# Substitutions in a minibinder against a bacterial peptidase-domain protein

The target was a bacterial Peptidase S24/S26A/S26B/S26C domain-containing protein.

Target sequence: MHTYSASYYASTREVHEGVMLTLPMFIESVKCGFPSPADGHQEQLELDEYLIRNPNATFLLRASGESMIGVGIYDGDLLVVDRAEQAVAGRIVIVRIYDEFTCKRLIRYNDAWWLKAENPTFKAFPIPEDAEIFGVVTRNIHDLLKA

Starting binder sequence: SLELVAKIKYDEDSTIEIYQKGDKLFSFLSIKKKGKTIEPVNIAKMKEGETLEEAIQRLKDYNIDVIDFFLGRR

Here is the predicted structure of the unmutated complex.
């Protein structure tokens, strides 16, 4: 009787407390639109260990804006940002450009580093000389019960 | 339950609160910049052989550098 669906929302403050909760996790995958067996094998999972590859180098941040909606990162999403991961081509990064912070995909183009929004209304641009990468975005958490 | 183990006021607009549960450490940063507040949360773990006092100092130093990054000081 201690297993229950782990569908609880966590606010920013509840995320740190909710990550400490031990949650049941079904071994079998669930198809959308079909019921799955309720009595599959269950294992205990600590959400922070599941989400965090590099403790001590990981930050949780809130996304802002619409520049990354093409990869499913929406305004208000909770981002898991890892500062120990290498910023290589194809990875999504948090970068500071002239006192402004933004989330962009890092790409290699014409032997130079470029930053690309994942939104067609924004053009890619060469990474500015004074830009500094904060870390690599490894996951986002989107709240499907909010607009 | 999370237990508060350190509260650091870095400057007028920046604070760090460090909480512990077992060997896990969570640093809640509050950074005020241009009328907005940024609240990153650092997820950390005590290192093998590290005392709590050593971990608090390490995380303080680490998170101050992060605050300076967000404030544009480095």
């Amino acid at each position: 009787m201690h297993t229950y669906s782990a569908s609880y929302y966590a606010s920013t403050r509840e995320v740190h407390e909710g990550v400490m909760l031990t949650l049941p996790m079904f071994i079998e995958s669930v198809k959308c639109g079909f019921p799955s067996p309720a009595d599959g094998h269950q294992e205990q999972l600590e959400l922070d260990e599941y989400l965090i590859r590099n403790p001590n180098a990981t930050f949780l941040l809130r996304a802002s804006g619409e520049s990354m909606i093409g990869v499913g990162i929406y305004d208000g999403d909770l981002l898991v940002v890892d500062r120990a991961e290498q910023a290589v081509a194809g990875r999504i990064v948090i970068v500071r450009i002239y006192d402004e912070f933004t989330c962009k995909r890092l790409i290699r183009y014409n032997d130079a580093w470029w930053l690309k929004a994942e939104n067609p209304t924004f053009k890619a641009f060469p990474i500015p000389e004074d830009a500094e990468i904060f870390g690599v975005v490894t996951r986002n958490i989107h709240d499907l019960l909010k607009a | 339950s999370l237990e508060l183990v350190a509260k650091i006021k870095y400057d007028e607009d920046s604070t760090i609160e460090i909480y512990q549960k077992g060997d896990k450490l969570f640093s809640f940063l509050s950074i005020k910049k241009k009328g907005k507040t940024i609240e990153p949360v650092n997820i950390a773990k005590m290192k093998e052989g590290e005392t709590l006092e050593e971990a608090i100092q390490r995380l303080k130093d680490y998170n101050i550098d992060v605050i300076d990054f967000f404030l544009g000081r480095r």

All structures and changes in binding were predicted by computation, and none was checked by measurement.

## Round 1: phenylalanine 69 to alanine

In the binder's helix, Phe69 lay against target Arg96, Phe101, Glu132 and Phe134, and its backbone hydrogen-bonded to Arg96. With alanine, computed binding went down sharply. The variant could not be reliably placed on the target, probably because a methyl group could not fill the space left by the ring. The starting design remained the parent sequence.

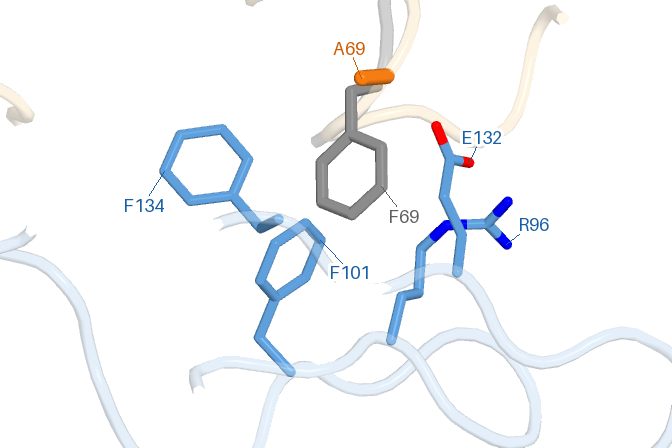
Phenylalanine 69 (gray, old) to alanine (orange, new), with target Arg96, Phe101, Glu132 and Phe134 in blue. Only one of the repeated predictions is pictured each time, with dashes for its possible hydrogen bonds; the discussion ignores those that don't recur across predictions.

## Round 2: phenylalanine 69 to glutamine

The same ring, seated against target Phe101 and Phe134, was next exchanged for glutamine. This was predicted to be severely damaging and was discarded. No dependable complex emerged, suggesting that a longer but polar side chain could not replace an aromatic surface.

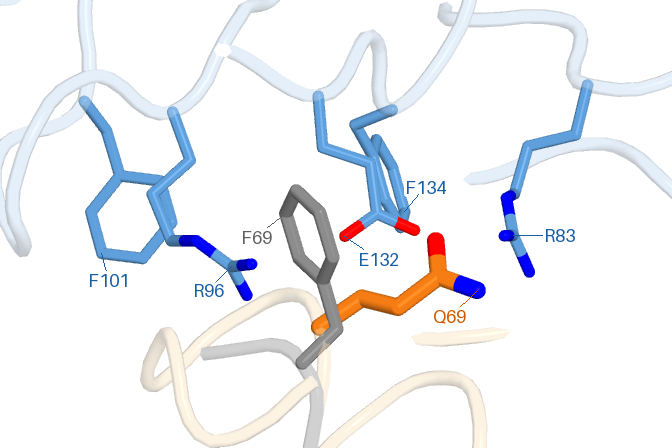
Phenylalanine 69 to glutamine, overlaid on the parent complex beside target Arg96, Phe101, Glu132 and Phe134.

## Round 3: tyrosine 62 to valine

Tyr62, also in the binder's helix, rested on target Phe59 and hydrogen-bonded to target Arg83. Valine was predicted to be tolerated, but was not adopted.

Val62 only grazed target Asn56 and Phe59. As the binder moved, its Asn42 hydrogen-bonded to the target's Asn56 backbone, its Asp65 formed a salt bridge with target Arg83, and its Phe70 met target Leu61. These gains may have offset the loss of tyrosine.

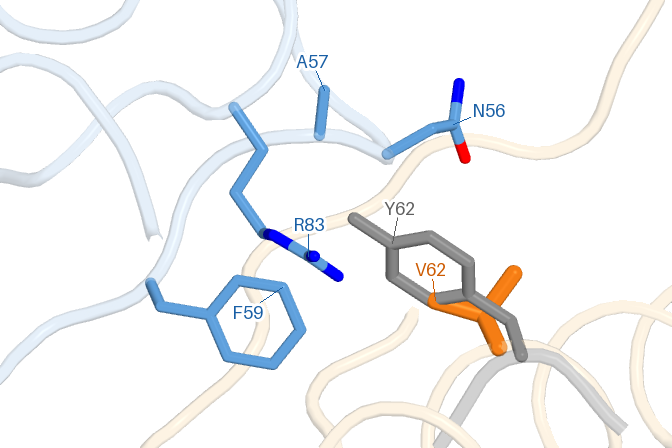
Tyrosine 62 to valine, with target Asn56, Phe59 and Arg83.

## Round 4: alanine 44 to glycine

Ala44, in the binder's fifth strand, sat against Asn56 in a target loop. Computed binding went up with glycine, and this variant became the parent sequence.

Gly44 made little contact with Asn56, but the binder shifted and its Asn42 gained a hydrogen bond to that residue's backbone. Removing the methyl group plausibly gave the strand room or flexibility to settle against the loop.

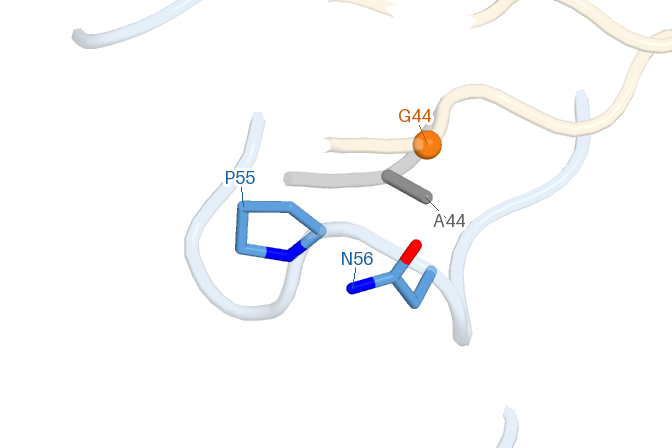
Alanine 44 to glycine, next to target Pro55 and Asn56.

## Round 5: lysine 36 to tyrosine

In the binder's fourth strand, Lys36 had only marginal contact with target His2. Tyrosine left computed binding about level, so the parent sequence stood. The new ring brushed target Asp99, while the repositioned binder lost the salt bridge from its Lys34 to Asp99. Neither side chain at position 36 seemed to contribute much.

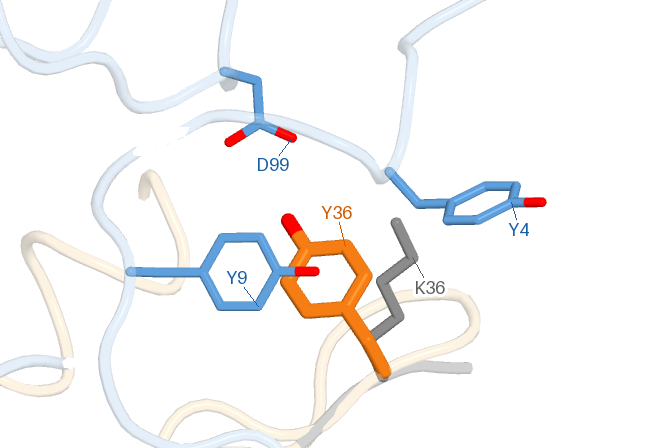
Lysine 36 to tyrosine, with the parent binder overlaid on the new complex near target Tyr4, Tyr9 and Asp99.

## Round 6: glutamate 39 to lysine

Glu39, further along that strand, lightly touched target Ser5, Ala6, Ser7 and Leu60. Reversing its charge was predicted to be tolerated, and glutamate was retained. Lys39 kept only a faint contact with target Leu60, and no salt bridge was made or broken, which may explain the lack of change in this parent sequence.

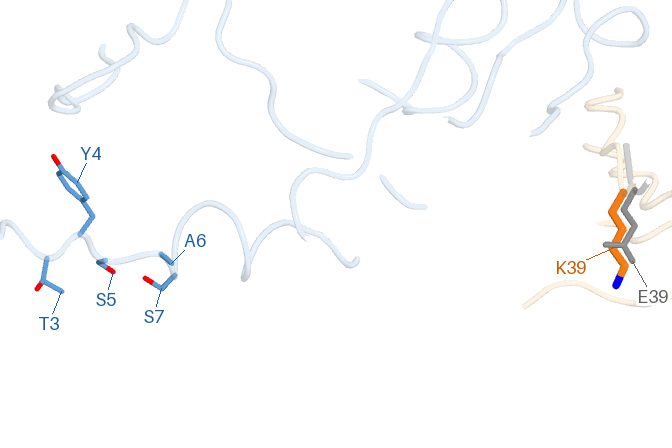
Glutamate 39 to lysine, alongside target residues Thr3 through Ser7.

## Round 7: serine 1 to aspartate

The binder's terminal Ser1 just reached target Thr12 and Glu17. Computed binding hardly moved with aspartate, which was not carried forward. Asp1 had no lasting contact with the target, so the serine's glancing contacts were probably dispensable.

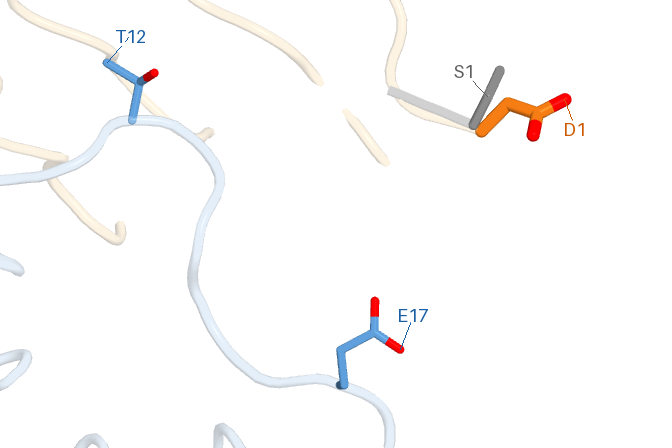
Serine 1 to aspartate, with target Thr12 and Glu17.

## Round 8: glycine 44 to threonine

Binder Gly44, introduced in round 4, scarcely touched target Asn56. With threonine, computed binding went down steeply, and glycine stayed.

Thr44 pressed against and hydrogen-bonded to target Asn56, and the shifted binder gained contacts with target Met20, Pro55 and Phe59. However, binder Ile43 lost its backbone hydrogen bonds to target Asn56 and Thr58, and binder Asn42 lost its bond to the Asn56 backbone. The branched side chain likely pried the backbones apart, consistent with the predicted preference for glycine over both alanine and threonine.

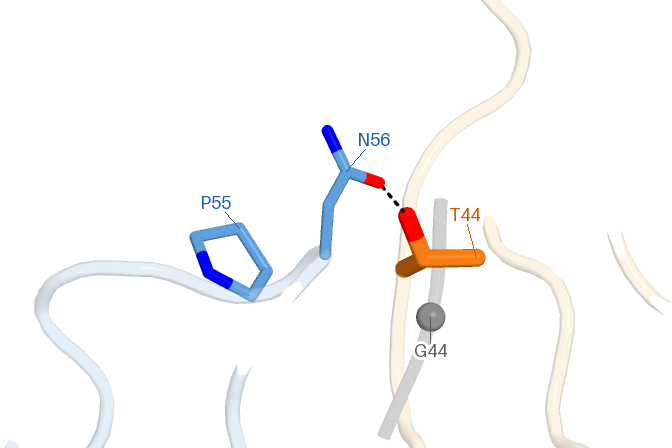
Glycine 44 to threonine, next to target Pro55 and Asn56.

## Round 9: serine 27 to valine

Ser27, in the binder's third strand, had no persistent contact with the target. Valine was predicted to be advantageous and joined Gly44 in the parent sequence.

The binder shifted, but Val27 made no stable contact either, so the contacts did not explain the gain. Valine favors strand conformations and may have steadied the binder's own sheet.

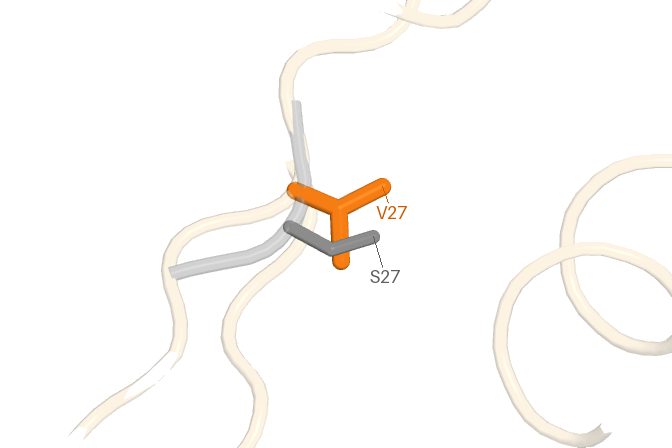
Serine 27 to valine, with no target residue near enough to be drawn.

## Round 10: methionine 46 to leucine

Met46 lay in the binder's loop after the fifth strand, without a steady target partner. Leucine left computed binding essentially unchanged and was not kept. It likewise stayed off the target, although a shift brought binder Lys24 against target Met20. The similar nonpolar side chains were presumably interchangeable here.

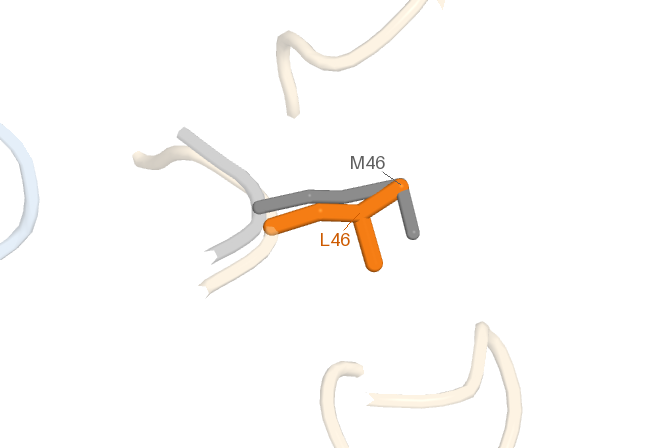
Methionine 46 to leucine, with no target residue in drawing range.

## Round 11: valine 66 to glutamate

From the binder's helix, Val66 nestled against target Phe59 and Phe134. Glutamate was predicted to be highly damaging and was dropped. No trustworthy bound arrangement was found. The aromatic patch probably suited a compact nonpolar group and made burying a charge costly.

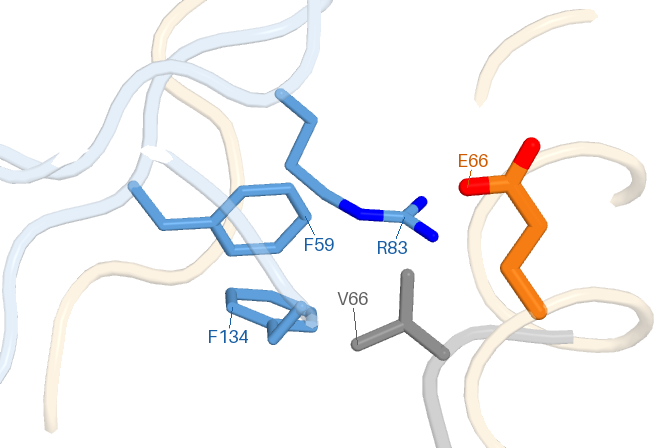
Valine 66 to glutamate, overlaid on the parent complex with target Phe59, Arg83 and Phe134.

## Round 12: glutamate 39 to lysine

The substitution from round 6 recurred in the parent sequence carrying Val27, where binder Glu39 only skimmed target Leu60. This time computed binding went far down, and glutamate remained.

The binder's placement became uncertain, which so faint a contact could not explain. The effect may have depended on Val27, or may have reflected variability in the prediction.

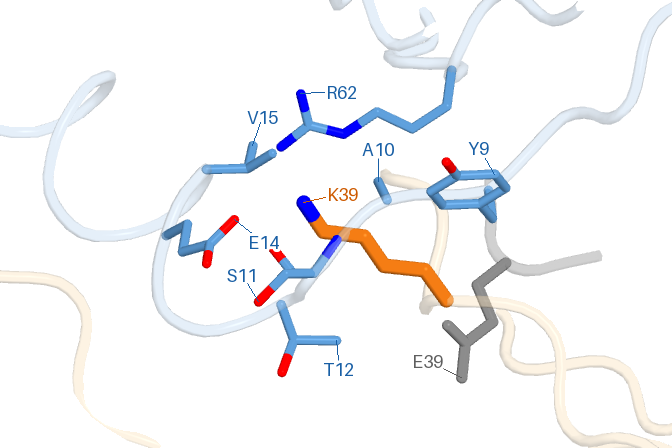
Glutamate 39 to lysine, overlaid on the parent complex near target Tyr9 through Thr12, Glu14, Val15 and Arg62.

## Round 13: glutamine 57 to glutamate

Gln57, in the binder's helix, made no sustained contact with the target. Its replacement by glutamate was predicted to be very damaging, leaving the parent sequence unchanged. The complex could not be modelled reliably, and the contacts offered no explanation. The added charge might have disturbed the binder itself.

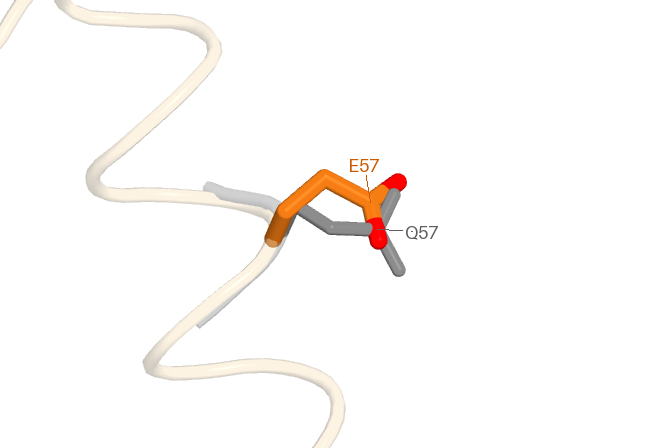
Glutamine 57 to glutamate, overlaid on the parent complex, with no target residue close enough to show.

## Round 14: valine 66 to phenylalanine

Binder Val66, in contact with target Phe59 and Phe134, was exchanged for an aromatic residue. Computed binding went down heavily, so valine was kept. As with glutamate, no convincing complex formed. Nonpolar character alone was apparently insufficient, and the ring was probably too bulky for the space.

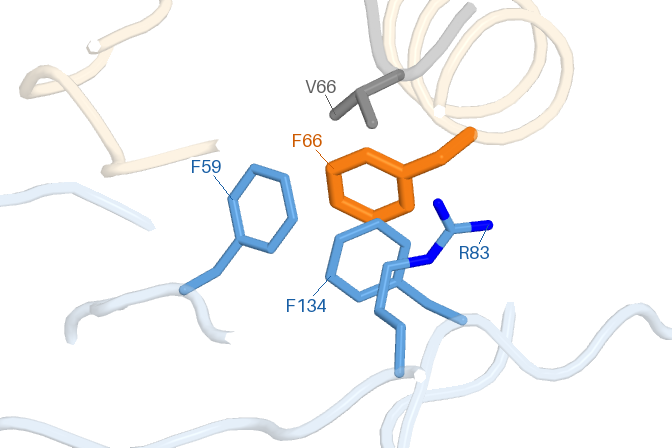
Valine 66 to phenylalanine, overlaid on the parent complex with target Phe59, Arg83 and Phe134.

## Round 15: phenylalanine 69 to serine

Binder Phe69 still lay among target Arg96, Phe101, Glu132 and Phe134. Serine was predicted to be strongly damaging and was rejected. The variant had no well-defined position on the target. Together with alanine and glutamine, this pointed to a need for a large nonpolar surface here.

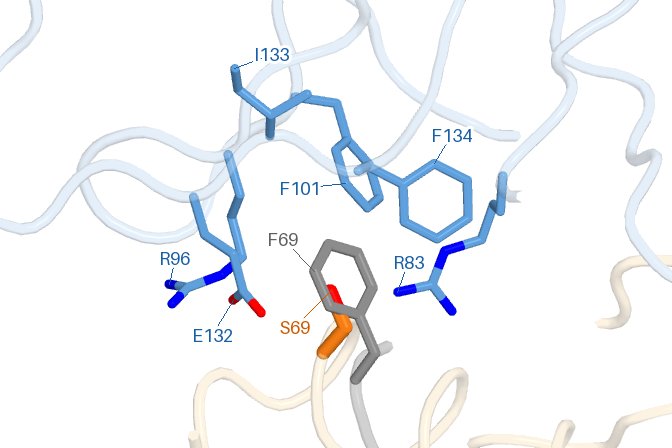
Phenylalanine 69 to serine, with target Arg96, Phe101, Glu132 and Phe134.

## Round 16: proline 40 to isoleucine

Pro40, in the binder's loop before the fifth strand, leaned on target Leu61. Isoleucine was predicted to be tolerated, and the parent sequence kept proline. After a shift, Ile40 contacted target Phe59 as well as Leu61, and binder Val41 settled against target Leu60. The extra packing may have been balanced by the loss of proline's rigidity.

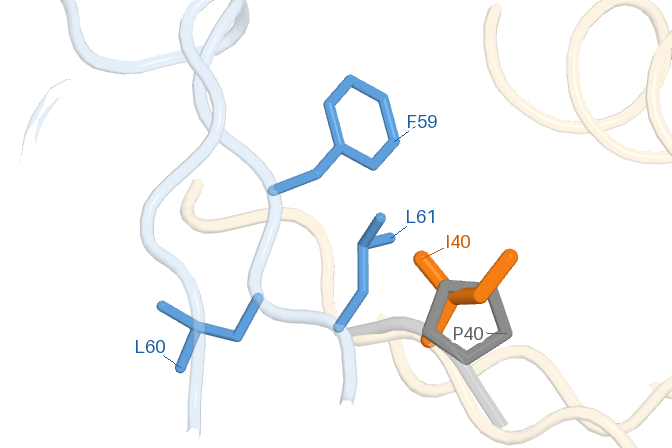
Proline 40 to isoleucine, beside target Phe59, Leu60 and Leu61.

## Round 17: valine 41 to isoleucine

Val41, in the binder's fifth strand, hydrogen-bonded to target Leu60, backbone to backbone. With isoleucine, computed binding went down greatly, and the substitution was set aside.

Ile41 kept that bond and added packing against Leu60, but the binder moved. Its Lys24 lost a salt bridge to target Glu46, and its Lys33 and Asn42 lost hydrogen bonds to the backbones of target Asp99 and Asn56, respectively. The extra bulk seemed to improve local packing at the expense of the wider fit.

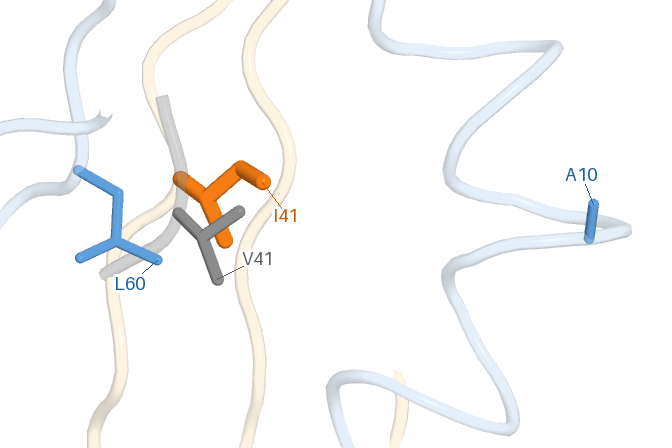
Valine 41 to isoleucine, with target Ala10 and Leu60.

## The resulting design and what the target favors

The best design carried alanine 44 to glycine and serine 27 to valine, and its computed binding was far above that of the starting design.

Final binder sequence: SLELVAKIKYDEDSTIEIYQKGDKLFVFLSIKKKGKTIEPVNIGKMKEGETLEEAIQRLKDYNIDVIDFFLGRR

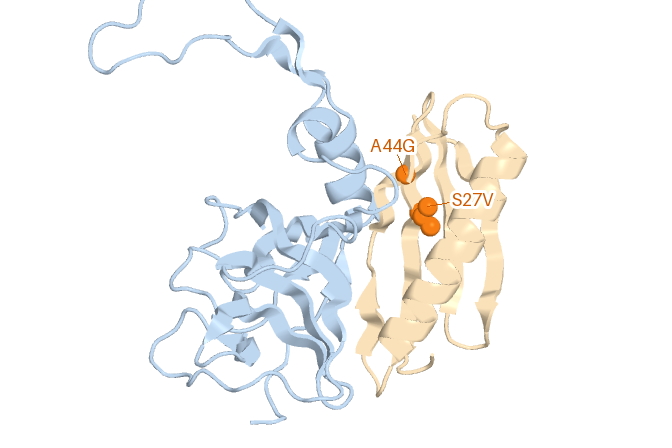
The whole final complex, with the target pale blue, the binder pale orange and side chains that differ from the start as orange spheres.

The predictions favored a binder helix covering target Phe59, Phe101 and Phe134, with a large aromatic residue at position 69 and a compact nonpolar one at 66. Small or polar residues at 69, and charge or bulk at 66, were strongly disfavored. Binder Phe70 shared this patch but was never varied, while position 62 accepted tyrosine or valine.

They also favored hydrogen bonding between the binder's fifth strand, notably Val41, Asn42 and Ile43, and the backbone of target Asn56, Thr58 and Leu60. Valine at 41 and glycine at 44 fared best among the residues tried, whereas isoleucine and threonine, respectively, added local contacts but cost hydrogen bonds elsewhere.

Binder Lys24, Lys33 and Lys34 paired with the target's acidic Glu46, Asp48 and Asp99, though none of these lysines was substituted. At binder positions with little or no target contact, the predictions favored valine at 27 and, in that background, avoiding lysine at 39 and glutamate at 57.